Side-chain requirements of a minibinder against CheW

A proline in a surface loop marks one edge of the site considered here on the purine-binding chemotaxis protein CheW from a Gammaproteobacteria bacterium. Beside it lie strands bearing valine, leucine and methionine. All structures and outcomes below are computed, and none has been checked by experiment.

Target sequence: MSPLSTRDPLAILHDMERRSRAHAIGMPQREEVKVGWSGIAFRVGKENLLVHADEILEILTYPAITRVPGTQAWVKGVANVRGNLLPVMDLGGYLNGHRTPVNRTTRVLVSNQQGVFVGLVVDEVLGQRQFDEDERFTWDAANDDALDSTPYSAEGFRRDEETWRVFKLGQLTTQSRFMQVAV

Starting binder, 69 residues: MKIRAYFRKDEDGNQVVDVYLEDGDKKESFEFTFDAKDLSDDEIFKKIFEVLKFLYSGKEVEYELIKVN

A model of the two together, with the target as the first chain:
């Protein structure tokens, strides 16, 4: 059976499925999408990552930062964002020692997971993404840390020769290394 | 380690916090601000303390927070 479309005299037959939605004349055609995942895509270094939108309070351009002495190299400092204090951490610096450059694509993901209110510097935010269940892909654990303690999920998606890995901000804040901000 | 923080309002009503750190012979300082227009002194104290506690978690710290008029 051919996919349903505007009436095509050819093989509509296939249409026939005909029948189904018989009285749809005049109604817009809808294609059901099987959403497997939905959220925000971002980049840290060369890594394409995904995060559930409910883990993000907002996305900022890079703010003015006050440096805080005696803290880890991946701690940028604190920012005054519309009057609120926000500790700001370099996510690329934390994960893999990549000092995130500050330029026009740099963004800060604001999160409050498990009571930890922080801004996370990332190289770029690529926007909202939806992936179909057919695009689901499981990361090879043989090359990664244990998943039960890491913010990197085994869950991922592949589209157009690009792979995306789900990243869990809630797991990040459970890591003792992330919470040990002072040196 | 000892942290002494002096907090005051500037002419625009922003809370200004001057932080002084002493860790043995090492002395450091930094300053930050936030909007405290509708906050009581106790709420200001708590906000300053919670941020500093997060930043210096994992250290044994003696805190002294001092309001300056």
């Amino acid at each position: 059976m051919s996919p349903l479309s505007t009436r095509d005299p050819l093989a509509i037959l296939h249409d026939m499925e005909r029948r189904s939605r018989a009285h749809a004349i005049g109604m817009p055609q809808r294609e059901e999408v099987k959403v497997g995942w939905s959220g925000i895509a971002f980049r840290v270094g060369k890594e394409n990552l995904l995060v559930h939108a409910d883990e993000i309070l907002e996305i900022l351009t890079y703010p003015a930062i006050t440096r805080v002495p005696g803290t880890q190299a991946w701690v940028k400092g604190v920012a005054n964002v519309r009057g609120n204090l926000l500790p700001v951490m370099d996510l690329g610096g934390y994960l893999n020692g990549h000092r995130t450059p500050v330029n026009r694509t740099t963004r800060v993901l604001v999160s409050n997971q498990q009571g930890v209110f922080v801004g996370l510097v990332v190289d770029e935010v690529l926007g909202q993404r939806q992936f179909d269940e057919d695009e689901r892909f499981t990361w090879d654990a043989a090359n990664d840390d244990a998943l039960d303690s890491t913010p990197y999920s085994a869950e991922g998606f592949r589209r157009d020769e690009e792979t995306w890995r789900v990243f869990k901000l809630g797991q990040l804040t459970t890591q003792s290394r992330f919470m040990q901000v002072a040196v | 380690m000892k942290i002494r923080a002096y907090f005051r309002k500037d002419e625009d009503g922003n809370q200004v916090v001057d932080v002084y750190l002493e860790d043995g012979d090492k002395k450091e300082s930094f300053e930050f601000t936030f909007d405290a227009k509708d906050l009581s002194d106790d709420e200001i104290f708590k906000k300053i303390f919670e941020v500093l506690k997060f930043l210096y978690s994992g250290k044994e710290v003696e805190y002294e927070l001092i309001k300056v008029n």

The binder's second and third strands place L21, E28 and F30 against that proline, target P69, while F32 and F34 reach target L85. From the binder's helix, F54 occupies a nonpolar patch formed by target P87, M89, V116, V118, M179 and V181, with L55 and Y56 alongside. Edits always refer to the binder, and each mutant is compared with the baseline, the best design up to that point.

(1) L21R+T33N+K47R+Y56L is predicted to be severely damaging. In the baseline, L21 rests on target P69, T33 hydrogen-bonds to target N80, K47 grazes target N84 and L85, and Y56 engages target V68 and P69. The mutant has no reliable placement on CheW, and the loss cannot be assigned to one edit from this result alone.

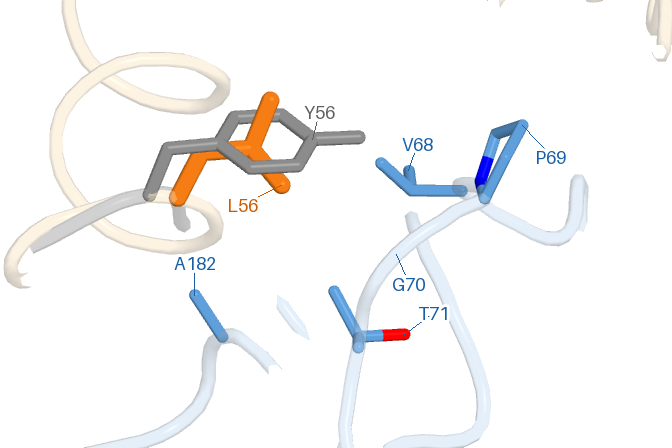
Y56L is shown near target V68, P69 and G70, with the old side chain gray, the new one orange and target residues blue. The close-ups each come from a single predicted structure, whose polar contacts are dashed; the description keeps to bonds found in a majority of the models.

(2) L55D sends computed binding sharply down. The leucine lies against target V68 and V78, and its backbone hydrogen-bonds to that of target A182. No dependable complex emerges with aspartate, probably because burying a charge among valines costs hydration without offering a partner.

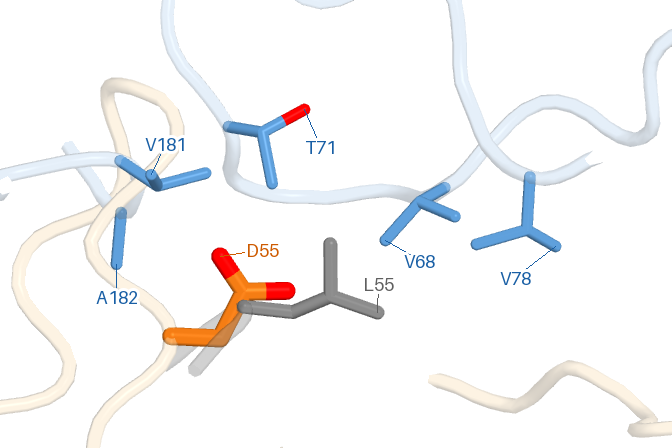
L55D is overlaid on the baseline pose beside target V68, V78 and A182.

(3) Y56I is computed to be strongly unfavorable. Tyrosine touches target V68 and hydrogen-bonds to the backbone of target P69, whereas the mutant's position is uncertain. Isoleucine remains hydrophobic but lacks the ring and hydroxyl, either of which may matter.

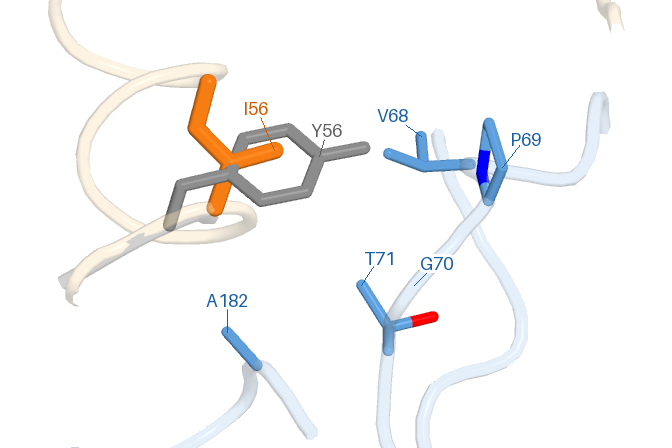
Y56I appears with target V68, P69, G70 and T71.

(4) L55K underperforms badly in silico. The leucine contacts with target V68 and V78 again give way to an unresolved binding mode. Since both charges fare poorly, this position appears to need a nonpolar side chain.

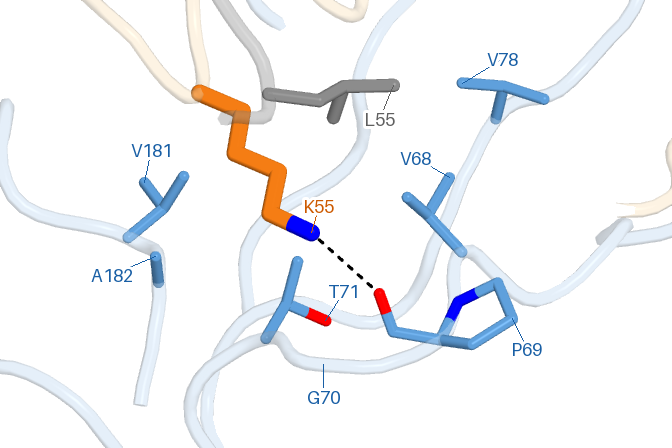
L55K is drawn among target V68, V78, V181 and A182.

(5) K47E+F54E is predicted to be highly damaging. K47 is peripheral in the baseline, while F54 spans the target's nonpolar patch from P87 to V181. Charging that patch is the likelier cause, although the edits are not separated and the mutant cannot be placed with confidence.

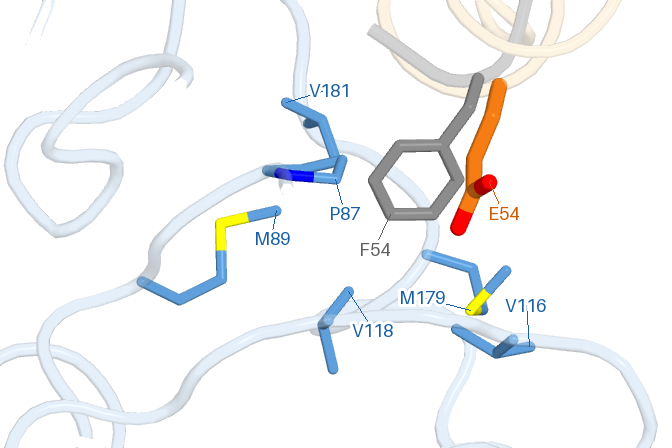
F54E is superimposed on the baseline pose with target P87, M89, V116, V118, M179 and V181.

(6) With Y56L alone, computed binding goes far down. Leucine only skims the target loop from V68 to T71 and loses the hydrogen bond to P69. Binder L55 also leaves target V78, and new contacts from binder K47, I48 and V51 do not compensate. This edit could by itself account for mutant 1 and, with Y56I, suggests that an aliphatic group cannot replace the tyrosine.

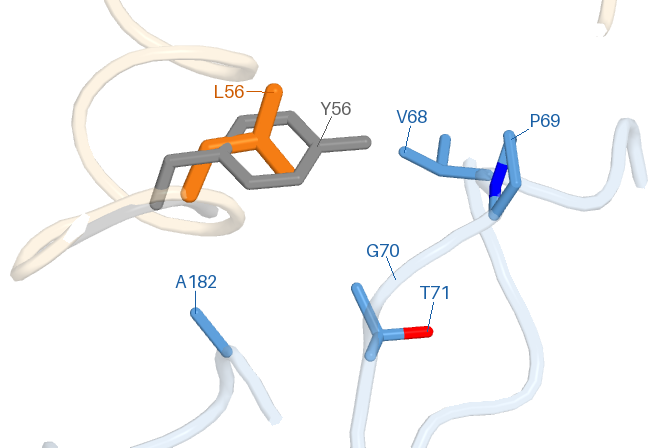
Y56L is shown beside target V68 through T71 and A182.

(7) L21I+V51A+L55V+S57K is computed to be very unfavorable. I21 and A51 still meet target P69 and L85, respectively, and K57 rests on target M179 instead of hydrogen-bonding to it. V55 trades target V68 and V78 for V181, and binder Y56 also loses V68. Valine may be too short at position 55, though the other edits could contribute.

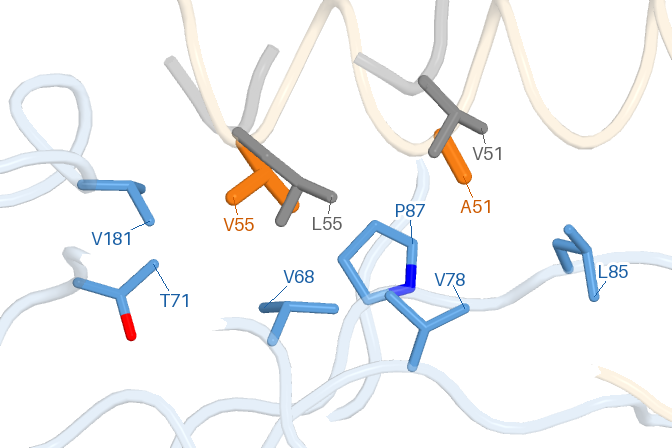
L55V and V51A appear with target V68, V78, L85 and V181.

(8) L21D+F30W falls far below the baseline in silico. Both original residues cover target P69, F30 also touches target V68, and the mutant yields no trustworthy arrangement. A carboxylate beside the proline, an oversized indole, or both may be responsible.

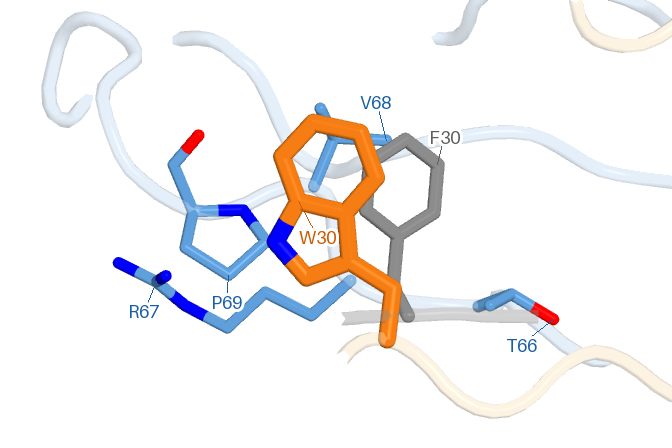
F30W is drawn against target T66, R67, V68 and P69.

(9) L21F is predicted to be advantageous and becomes the baseline. Phenylalanine keeps target P69 and extends to G70, plausibly because an aromatic face suits a proline ring and the exposed backbone of glycine. Binder Y56 gains target G70 and A182, and binder S57 adds a backbone hydrogen bond to target V181, although the bonds from binder L55 and K59 to target A182 and V183 disappear.

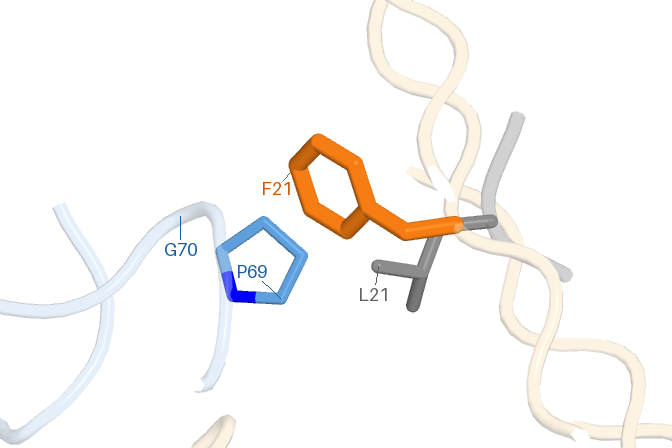
L21F is shown with target P69 and G70.

(10) F21R+E28S+L55V+G58A drives computed binding steeply down. R21 hydrogen-bonds to the backbone of target G70 and V183 but leaves P69. S28 loses a salt bridge to target R67, V55 keeps target V68 but not V78, and position 58 stays marginal. The new polar bonds apparently cannot repay these combined losses.

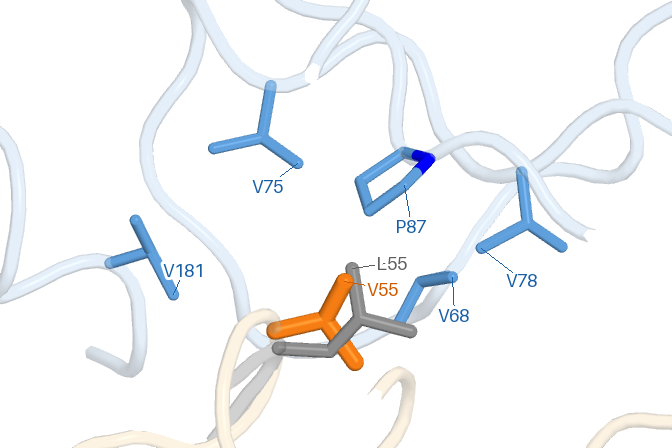
L55V appears among target V68, V75, V78 and P87.

(11) F21I+L55V underperforms in silico. I21 retains target P69 without G70, while V55 shifts from target V68 and V78 to V181 and regains the backbone bond to A182. Binder T33 and D35 also lose hydrogen bonds to target N80 and G83. Both smaller side chains seem to cover their sites less fully, but neither is tested alone.

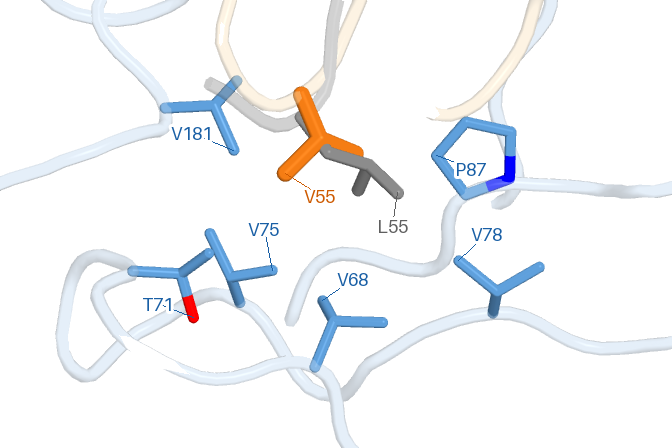
L55V is drawn with target V68, T71, V78 and V181.

(12) A36Q+S57R is computed to be favorable, and both edits are carried forward. A36 has no stable partner, whereas Q36 reaches target R82 and G83. R57 lies against target M179, giving up serine's hydrogen bonds to the target's terminal backbone. Binder F32 gains target T66 and binder K47 gains target G83, while F21 leaves target G70 and T33 and D35 lose hydrogen bonds. The longer side chains may help by extending the interface at its edges, with their separate shares unknown.

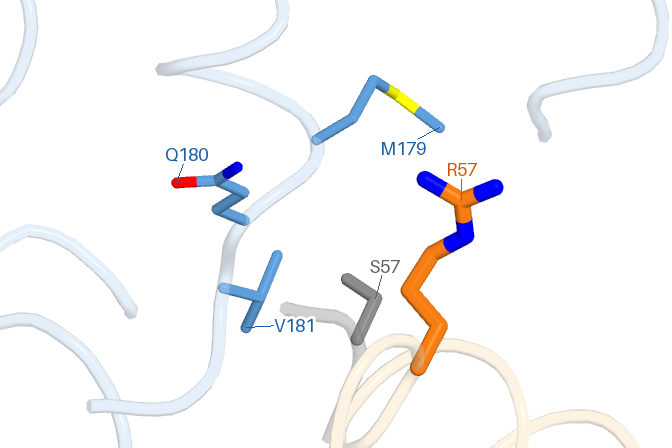
S57R is shown beside target M179, Q180 and V181.

(13) D12N+E31R+I48V+F49K outperforms the baseline in silico and replaces it. Positions 12 and 49 make no persistent target contact before or after, position 31 still brushes target T66, and position 48 stays on target L85. Binder L39, L55 and K59 gain target G83, V78 and V183, respectively, while K47 loses its hydrogen bond to G83. The edited residues' own contacts do not explain the gain.

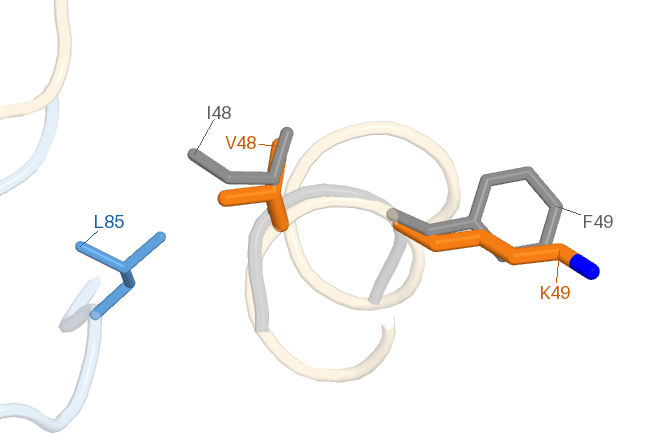
I48V and F49K appear with target L85.

(14) F30R+F34K is predicted to be heavily damaging. R30 keeps target T66 but exchanges V68 and P69 for a hydrogen bond to the R67 backbone. K34 likewise bonds to the backbone of target G83 but leaves L85, as does binder F32, and binder Q36 and L39 lose G83. Flexible charged chains are probably poor substitutes for rings over these nonpolar surfaces.

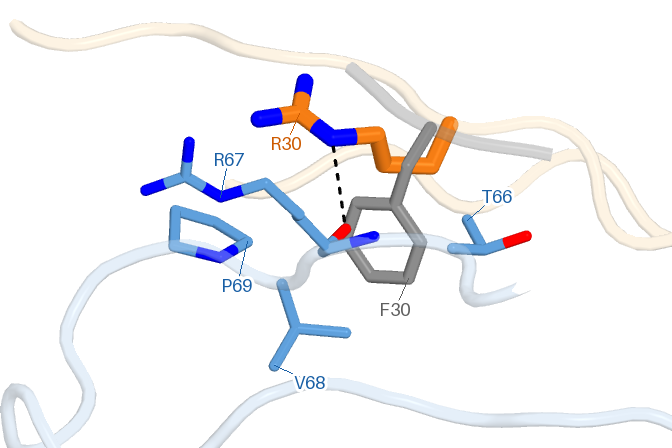
F30R is drawn beside target T66, R67, V68 and P69.

(15) With G24D+E50D+L55F+R57S, computed binding goes down. Positions 24 and 50 remain without steady contacts. F55 keeps target V68 and V78 and adds V75, P87 and V181, but S57 scarcely reaches target M179, and binder F32, V48 and F54 lose target T66, L85 and V116, respectively. The larger ring may displace its neighbors, or the removal of arginine may be the main cost.

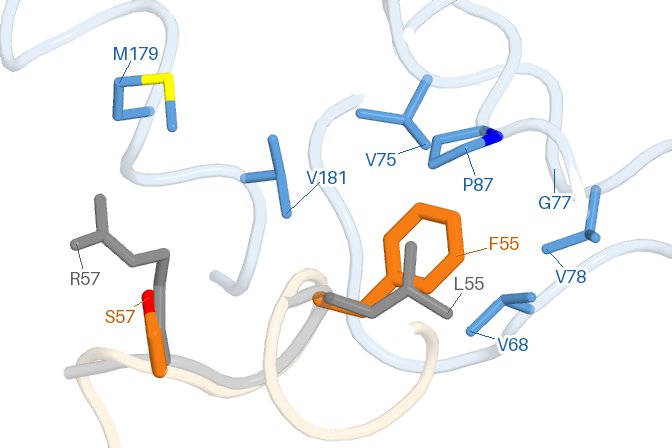
L55F and R57S are shown with target V68, V78, P87, M179 and V181.

The best design overall is mutant 13, which carries D12N+L21F+E31R+A36Q+I48V+F49K+S57R. Its interface is confidently modelled, and its predicted binding is far better than that of the starting binder.

Final sequence: MKIRAYFRKDENGNQVVDVYFEDGDKKESFRFTFDQKDLSDDEIFKKVKEVLKFLYRGKEVEYELIKVN

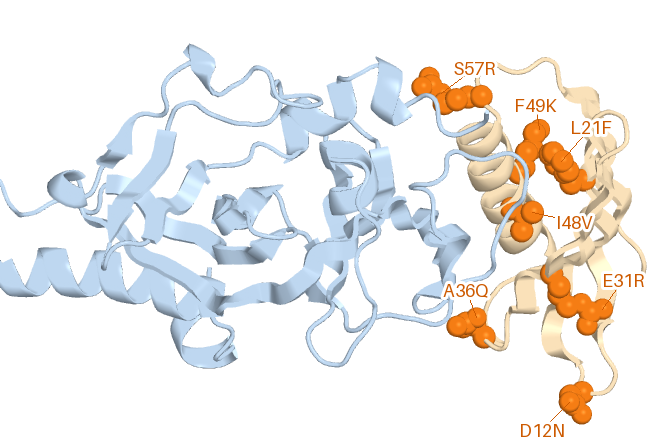
The final complex is shown with the target pale blue, the binder pale orange and the side chains that differ from the start as orange spheres.

The predictions favor a binder that covers CheW's nonpolar surface with aromatic and well-fitted aliphatic side chains. Around target V68 and P69, they prefer phenylalanine over leucine at binder position 21 and tyrosine over leucine or isoleucine at 56. Leucine at 55, between target V68 and V78, is preferred over either charge. These preferences rest on single edits.

Combined edits and modelled contacts give weaker support to binder F30 on the proline loop, F32 and F34 over target L85, and F54 in the patch around target M89 and V118. Long polar side chains appear suited to the rim, where binder Q36 and R57 meet target R82 and M179. The predictions argue against charge at binder position 55 and an aliphatic residue at 56 and, less directly, against charge at 21, 30, 34 or 54 and valine or phenylalanine at 55.